A binder to this site on a gammaproteobacterial GTP-binding protein faces a mixed chemical problem. Helices and a connecting loop display lysines, an arginine and several acidic residues, interspersed with leucine, valine and methionine. Covering the nonpolar groups is favorable, but it also strips water from neighboring charges, which then need new partners. All structures and binding effects described here were computed, not measured.

Target sequence: MSISDHALKNDFPEFAANILELRKSDDDFRKLSDDYDSLDKKIRGLEVRDVPTDDQHFNEMKLERARLKDTLYKRLTRY

Starting antibody Fv: VH: QVQLVQSGAEVKKPGASVKVSCKAFGYTFTKHAIHWVRQAPGQGLEWVGWINPKSGKTNYAQKFQGRVTMTRDTSISTAYMELSRLRSDDTAVYYCARATLSGIGLDIWGQGTMVTVSS VL: DIQMTQSPSSVSASVGDRVTIACRASESLFPFLNWYQQRPGKAPQLLIYAASNLQSGVPSRFSGSGSGTDFTLTINSLQPEDFATYYCQQSLDDTWTFGGGTKLEIK

The predicted pose of the binder on its target:
Amino acid sequence: MSISDHALKNDFPEFAANILELRKSDDDFRKLSDDYDSLDKKIRGLEVRDVPTDDQHFNEMKLERARLKDTLYKRLTRY
Amino acid sequence: QVQLVQSGAEVKKPGASVKVSCKAFGYTFTKHAIHWVRQAPGQGLEWVGWINPKSGKTNYAQKFQGRVTMTRDTSISTAYMELSRLRSDDTAVYYCARATLSGIGLDIWGQGTMVTVSS
Amino acid sequence: DIQMTQSPSSVSASVGDRVTIACRASESLFPFLNWYQQRPGKAPQLLIYAASNLQSGVPSRFSGSGSGTDFTLTINSLQPEDFATYYCQQSLDDTWTFGGGTKLEIK
């Protein structure tokens, strides 16, 4: 089981089946879902390694993660 | 001028250790991770690991676990990589490189340090 | 570890040609893919970061693209100084990995 495949499912376990179906049927959703999982993996990796907290680019990654999460949630609740 | 300057070439016998230094100039040393990458003669690039100069925290490629130690001295803006129990296939140019502020890529590279391991 | 496969391993081209180099990852990693150029006897230099962003000072004839696992470096109108080895590298995982490199030679 790959840790990199879990971010969206971990955030929204109640939508697990919907995530699988949308990833198959909706190319835009699959792209956004993959991008979210990759970004979350990158951010968590940086946090575990104690990345300096005054990094503007690190904070921009966190903001983008939040934006992607919100977009994906809206798509999941419309399904 | 932002740069990384490495220590000079080393010739070592098998079983010895080598310690390569990497001194940073022109930027805040503690804001950027330092990565180490090696390249055997005629071969590709191989990632060794990185150090966070602020905390001293490290991460090593599995291949080097137990043989590599990365340290730093923030008072002189210098990172170090020590490789122990050297073998002939450790012969390579060893580079230090600075990660970007976002931690995405390696934007500044040292000149490289040739380490030759021979009987 | 994420495996990175570059193709071709070498390419022969003439000044003025358009050259495309491919990199494939063993798992989805967009946009955390970088490209480096290494001229003979020199340290590598960052060309492209985060799949498609040109590093400062890199000529606009270089471009990067890709998504998911498949990435491409393109050089438009090849110049004499572009004859070098090119490496892709993933920065998604805690352990970074490089592709095997693509040597670009003059024809």

The prefixes H: and L: mark the antibody's heavy and light chains, and unprefixed residues belong to the target. Numbering runs sequentially along each chain.

In the starting model, L:Phe32 and L:Leu92 lay against Ser38 and Lys42, while the backbones of H:Gly103 and L:Ser91 hydrogen-bonded to that lysine. L:Glu27 formed a salt bridge with Lys41, and L:Asp94 with Arg49. H:Trp50 rested on Arg49, and H:Asn52 and H:Lys57 met Asp50.

## Variant 1

With H:Lys31Asn, H:Asn52Lys, H:Gly103Glu and L:Phe30Ser, the design ranked lower than the start. H:Asn52 had hydrogen-bonded to the Asp50 backbone, H:Gly103 had bonded to Lys42, and L:Phe30 had leaned on Asp35. Any of these contacts may have suffered, but the variant could not be placed reliably on the target.

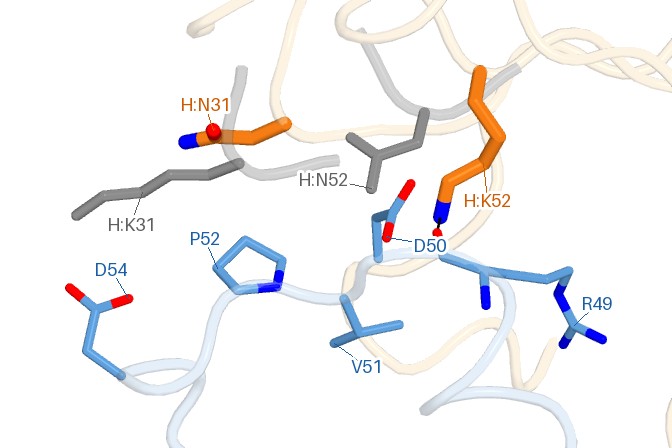
H:Asn52Lys and H:Lys31Asn near Arg49, Asp50 and Pro52, with old side chains in gray, new ones in orange and target residues in blue. Only one of the repeated predictions is pictured each time, with dashes for its possible hydrogen bonds; the text follows the consensus of the predictions, so the two can differ.

## Variant 2

Combining H:Ser102Asp, L:Ser91Lys, L:Asp93Pro and L:Asp94Lys also weakened the modelled interaction. No dependable arrangement emerged. Lysines now occupied positions that had faced Lys42 and Arg49, so charge repulsion and loss of the Arg49 salt bridge are plausible causes.

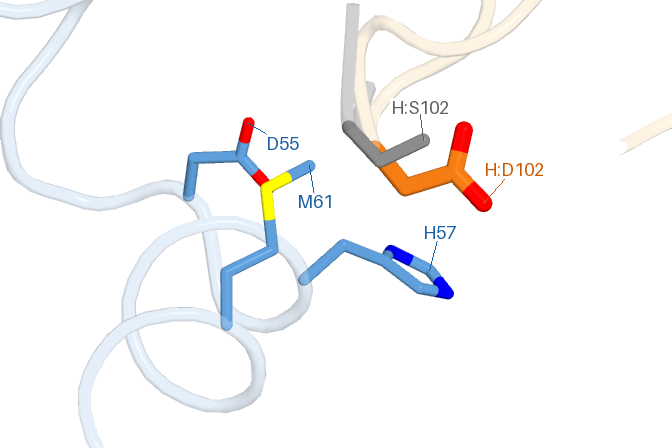
H:Ser102Asp near Asp55, His57 and Met61, with the variant laid onto the earlier design's pose.

## Variant 3

The pair H:Leu101Ser and H:Gly103Gln, in CDR-H3, ranked higher. The leucine had only grazed Asp55 and His57, whereas serine hydrogen-bonded to Asp55. Glutamine preserved the backbone bond to Lys42 and added a side chain that lay against Leu46. These gains apparently outweighed the lost packing of L:Phe30 against Asp35 and of L:Asp94 against Arg49, where the salt bridge survived. Both mutations were carried forward.

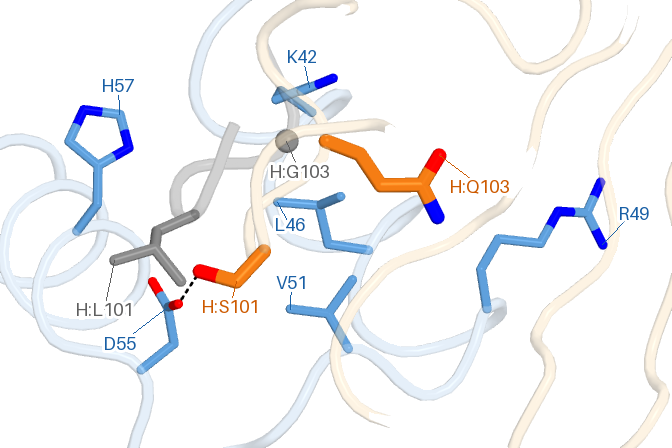
H:Gly103Gln and H:Leu101Ser beside Lys42, Leu46, Asp55 and His57.

## Variant 4

H:Ser101Ile with H:Ile104His left the ranking essentially unchanged. H:Ile101 traded the Asp55 hydrogen bond for packing against His57, while H:His104 gave up the contact with Met61 and found no lasting partner. The gain and losses may have cancelled, and neither mutation was kept.

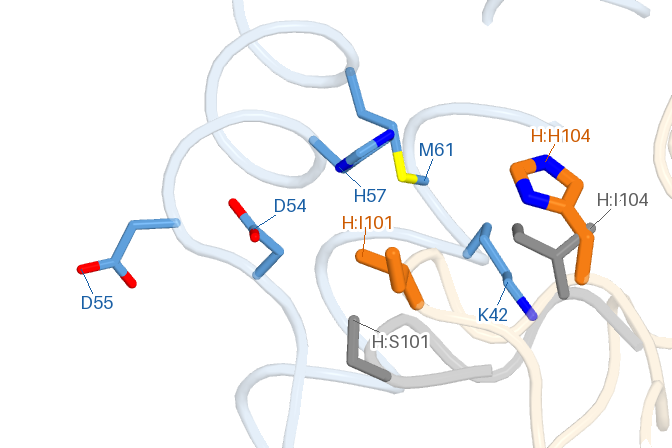
H:Ser101Ile and H:Ile104His near Asp55, His57 and Met61.

## Variant 5

The modelled interaction became much weaker with H:Ser101Thr, L:Phe30Ile, L:Phe32Met and L:Leu92Trp. L:Phe32 had contacted Leu39, Lys42 and Met61, and L:Leu92 had covered Ser38, Lys41 and Lys42. Although the light-chain replacements were all hydrophobic, their shapes may not have suited the helix. The new geometry was too uncertain to confirm this.

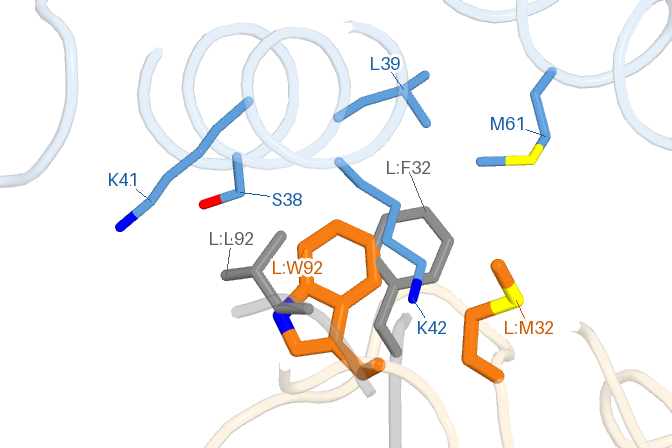
L:Leu92Trp and L:Phe32Met with Ser38, Leu39, Lys41, Lys42 and Met61.

## Variant 6

Two CDR-L1 mutations, L:Phe30Trp and L:Phe32Leu, ranked far below the best design so far. L:Phe30 had merely brushed Asp35 and Ser38, whereas L:Phe32 had been well seated. Losing the latter's broad, flat ring is the likelier cause, although the two changes were not separated and no reliable complex was obtained.

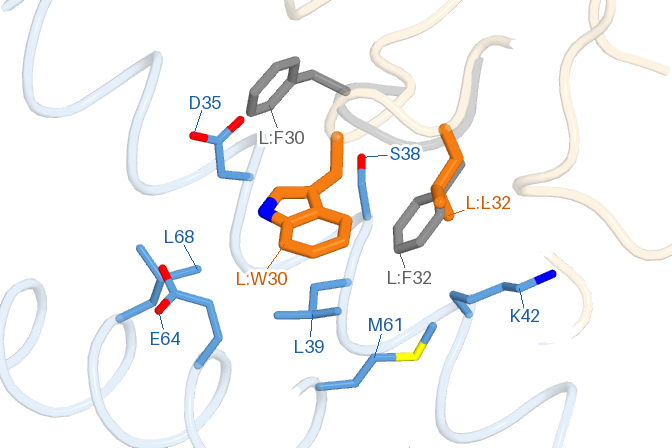
L:Phe30Trp and L:Phe32Leu near Asp35, Leu39, Lys42 and Met61.

## Variant 7

H:Asn59Val, L:Ser28Arg, L:Leu92Ile and L:Asp94Ala together ranked lower. Alanine could not maintain the Arg49 salt bridge, and a long arginine replaced a serine that had fitted against Asp34 and bonded to Ser38 through its backbone. With the binding geometry unresolved, the loss could not be assigned to one change.

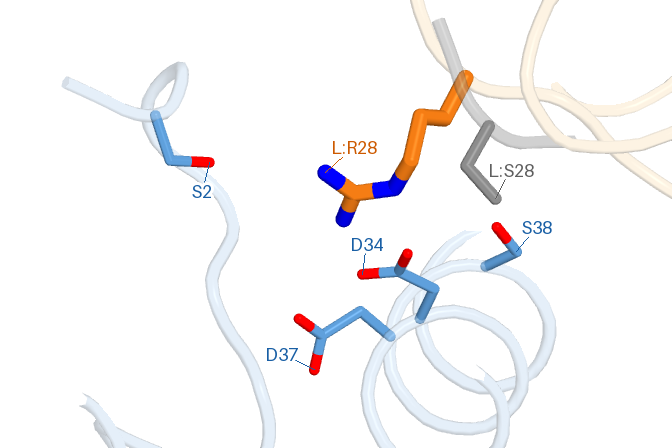
L:Ser28Arg near Asp34, Asp37 and Ser38.

## Variant 8

A large drop in rank followed H:Asn59Gly, H:Ser102Tyr, L:Phe32Gln and L:Asp94Trp. H:Ser102 had sat within light reach of Asp55, His57, Phe58 and Met61, so tyrosine may have been crowded there. The variant also lacked the ring over Leu39 and the charge facing Arg49. Its own contacts could not be established.

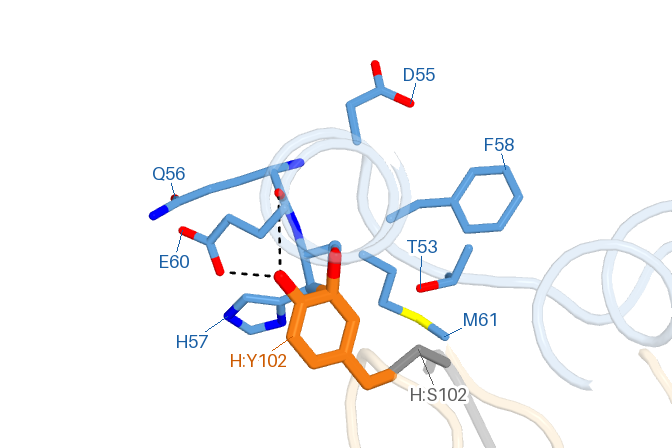
H:Ser102Tyr among Asp55, His57, Phe58 and Met61.

## Variant 9

L:Phe32Glu alone made the modelled interaction far weaker. No trustworthy placement resulted, but this single mutation isolated the position's importance. Glutamate might seem a natural partner for Lys42, yet the phenylalanine had also covered Leu39 and Met61. A carboxylate there would probably pay heavily for shedding water while replacing little of the ring's packing.

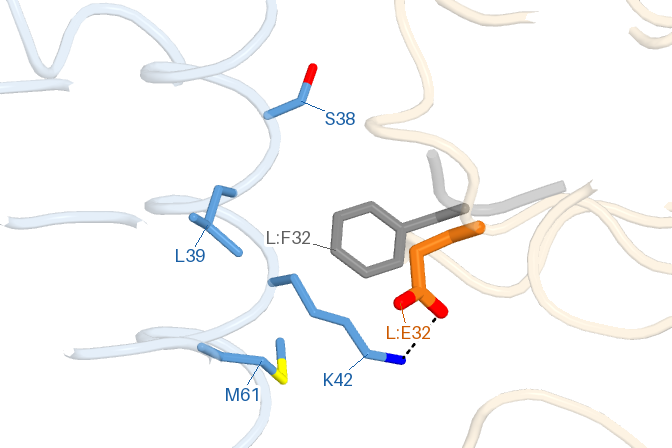
L:Phe32Glu with Ser38, Leu39, Lys42 and Met61.

## Variant 10

H:Ala33Met, in CDR-H1, strengthened the modelled interaction. Alanine had made no persistent contact, while the longer, flexible methionine just reached Val51. Meanwhile H:Ser101 lost its hydrogen bond to Asp55. A nonpolar side chain suits valine, but so light a contact does not fully explain the gain. The mutation joined those of variant 3 in the best design so far.

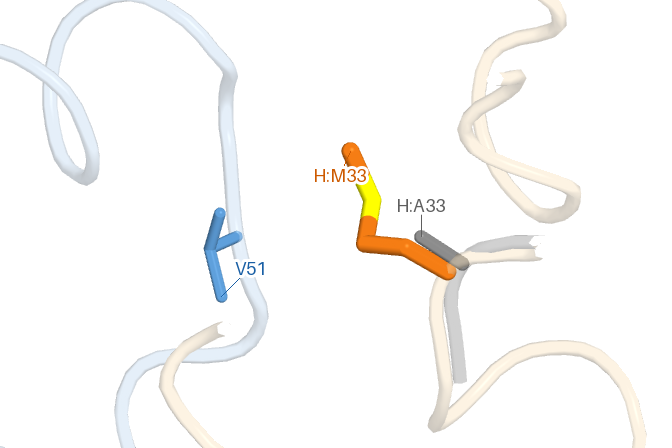
H:Ala33Met beside Val51.

## Variant 11

The design bearing H:Lys31Tyr and L:Ser91Tyr ranked far lower. H:Tyr31 skimmed Pro52, as the lysine had. L:Tyr91 retained its backbone bond to Lys42 and added packing there, but H:Gln103 lost its own bond to that lysine, and L:Phe32 exchanged Met61 for Ser38. The added bulk at L:Tyr91 probably disturbed its neighbors, and new packing between H:Ser102 and His57 did not compensate.

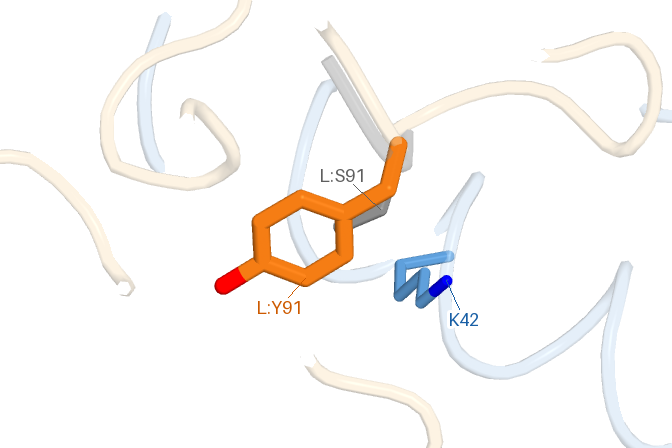
L:Ser91Tyr beside Lys42.

## Variant 12

H:Ser102Thr, H:Gln103Tyr, L:Phe30Arg and L:Leu92Asn greatly weakened the modelled interaction. By this stage H:Ser102 hydrogen-bonded to Asp55, while H:Gln103 and L:Leu92 both engaged Lys42. A bulky ring in place of glutamine and a polar amide in place of leucine may have spoiled the fit around the lysine, although no convincing complex was available to show it.

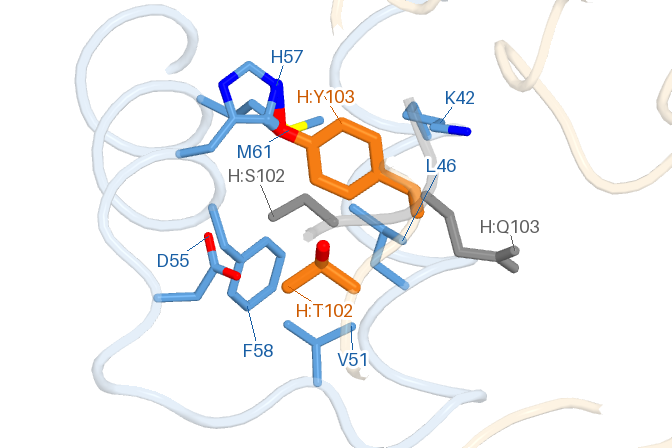
H:Gln103Tyr and H:Ser102Thr near Lys42, Leu46, Asp55 and His57.

## Variant 13

The single CDR-L3 mutation L:Trp96Tyr ranked far lower. Tryptophan had made only glancing contact with Lys42, whereas tyrosine hydrogen-bonded to it. H:Ser102 also gained packing against His57, but L:Phe32 again lost Met61. The larger indole may have supported the surrounding loops, a role that an extra hydrogen bond need not replace.

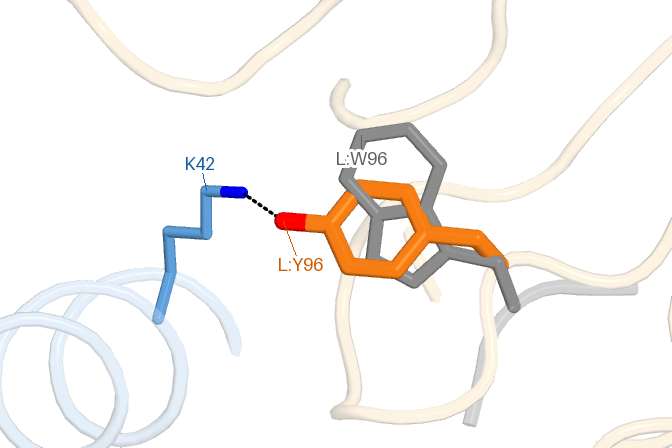
L:Trp96Tyr beside Lys42.

## Variant 14

With L:Phe32Tyr, the modelled interaction got weaker. The ring still lay against Lys42 but now met Ser38 instead of Leu39 and Met61. Tyrosine differs only by a hydroxyl, whose polarity or size presumably kept the ring off the nonpolar patch.

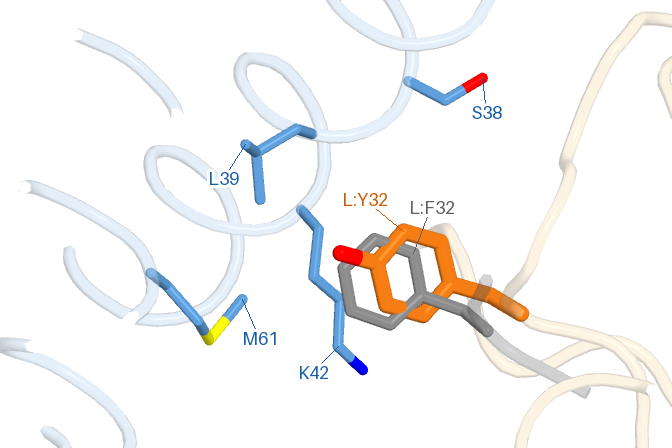
L:Phe32Tyr with Ser38, Leu39, Lys42 and Met61.

## Variant 15

Pairing H:Gln103Phe with L:Asp94Tyr sent the design far down in rank. Phenylalanine preserved the contacts with Lys42 and Leu46 and extended to Val51 and Asp55. Tyrosine lay against Ile3 and Val48, but the Arg49 salt bridge was gone. The extra packing may have failed to repay that loss, or the cost of covering charged Asp55 with a nonpolar ring.

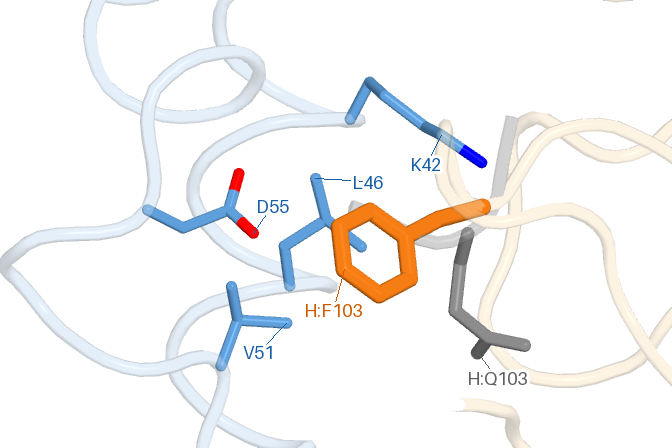
H:Gln103Phe among Lys42, Leu46, Val51 and Asp55.

## Variant 16

L:Ser28Phe and L:Leu92His likewise ranked much lower. Both original residues had met the helix at Ser38, with the serine also against Asp34 and the leucine against Lys41 and Lys42. Rigid rings may have fitted poorly there, but the variant's position on the target remained uncertain.

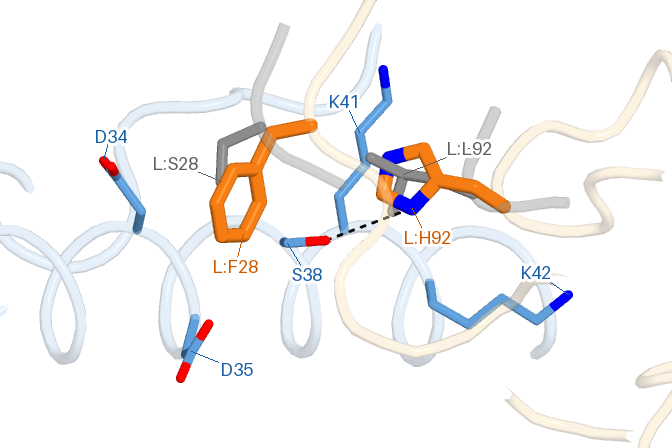
L:Leu92His and L:Ser28Phe near Asp34, Ser38, Lys41 and Lys42.

## Variant 17

The combination of H:Ser101Gln, H:Ile104Leu, L:Ser28Asn and L:Ser91Asp ranked higher. H:Gln101 settled against Thr53 and Asp54, where serine had scarcely reached Asp55, and H:Leu104 kept Met61 while adding His57. L:Asn28 retained the serine's contacts and used its amide to hydrogen-bond to Asp35 and Ser38. L:Asp91 supplemented its backbone bond to Lys42 with a salt bridge.

Elsewhere, L:Phe30 gained packing against Leu39 and Glu64, and the framework residue L:Ser67 hydrogen-bonded to Lys31. All four mutations were kept, although their individual contributions were not separated.

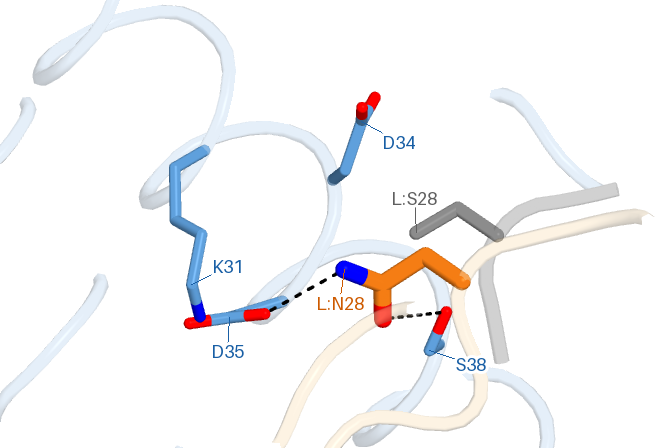
L:Ser28Asn near Lys31, Asp34, Asp35 and Ser38.

## The resulting design

Variant 17 was the best overall: VH: QVQLVQSGAEVKKPGASVKVSCKAFGYTFTKHMIHWVRQAPGQGLEWVGWINPKSGKTNYAQKFQGRVTMTRDTSISTAYMELSRLRSDDTAVYYCARATQSQLGLDIWGQGTMVTVSS VL: DIQMTQSPSSVSASVGDRVTIACRASENLFPFLNWYQQRPGKAPQLLIYAASNLQSGVPSRFSGSGSGTDFTLTINSLQPEDFATYYCQQDLDDTWTFGGGTKLEIK

It carried H:Ala33Met, H:Leu101Gln, H:Gly103Gln, H:Ile104Leu, L:Ser28Asn and L:Ser91Asp. It ranked far above the start, and its interface was predicted with moderate confidence.

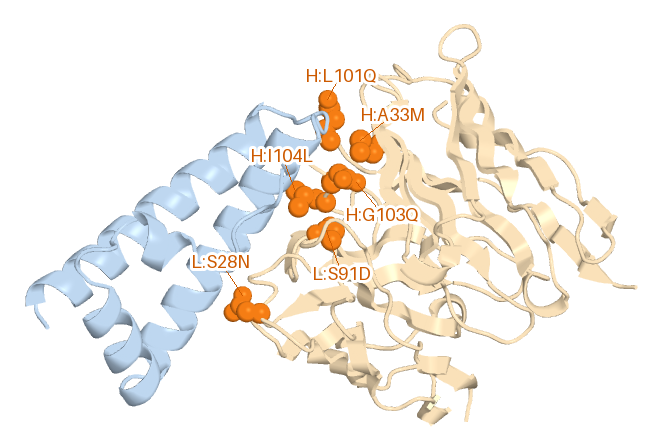
The whole final complex, with the target in pale blue, the binder in pale orange and side chains that differ from the start as orange spheres.

## What the predictions favor

The predictions favor a binder that satisfies both the charge and the hydrocarbon stem of Lys42. In the final model, L:Asp91 supplied the countercharge, its backbone and that of H:Gln103 supplied hydrogen bonds, and L:Phe32 and L:Leu92 supplied packing. Single mutations gave the firmest evidence, supporting L:Phe32 over Leu39 and Met61, L:Trp96 near Lys42, and H:Met33 reaching toward Val51 and Pro52.

The remaining preferences are less certain because they rest on grouped mutations or on contacts alone. They include acidic L:Asp93 and L:Asp94 opposite Lys41 and Arg49, and a compact polar residue such as L:Asn28 by Asp35 and Ser38. In CDR-H3, H:Gln101 and the small H:Ser102 followed the target loop, H:Gln103 covered Leu46 and Val51, and aliphatic H:Leu104 met His57 and Met61. H:Trp50, H:Asn52 and H:Lys57 held Arg49 and Asp50.

The predictions argue against replacing L:Phe32 or L:Trp96, even with tyrosine. More tentatively, they disfavor removing the acid opposite Arg49, facing the target's basic residues with lysines, and putting aromatic rings at L:28, L:91, L:92, H:102 or H:103. Added contacts tended to help when the existing arrangement around Lys42, Arg49 and Met61 stayed intact.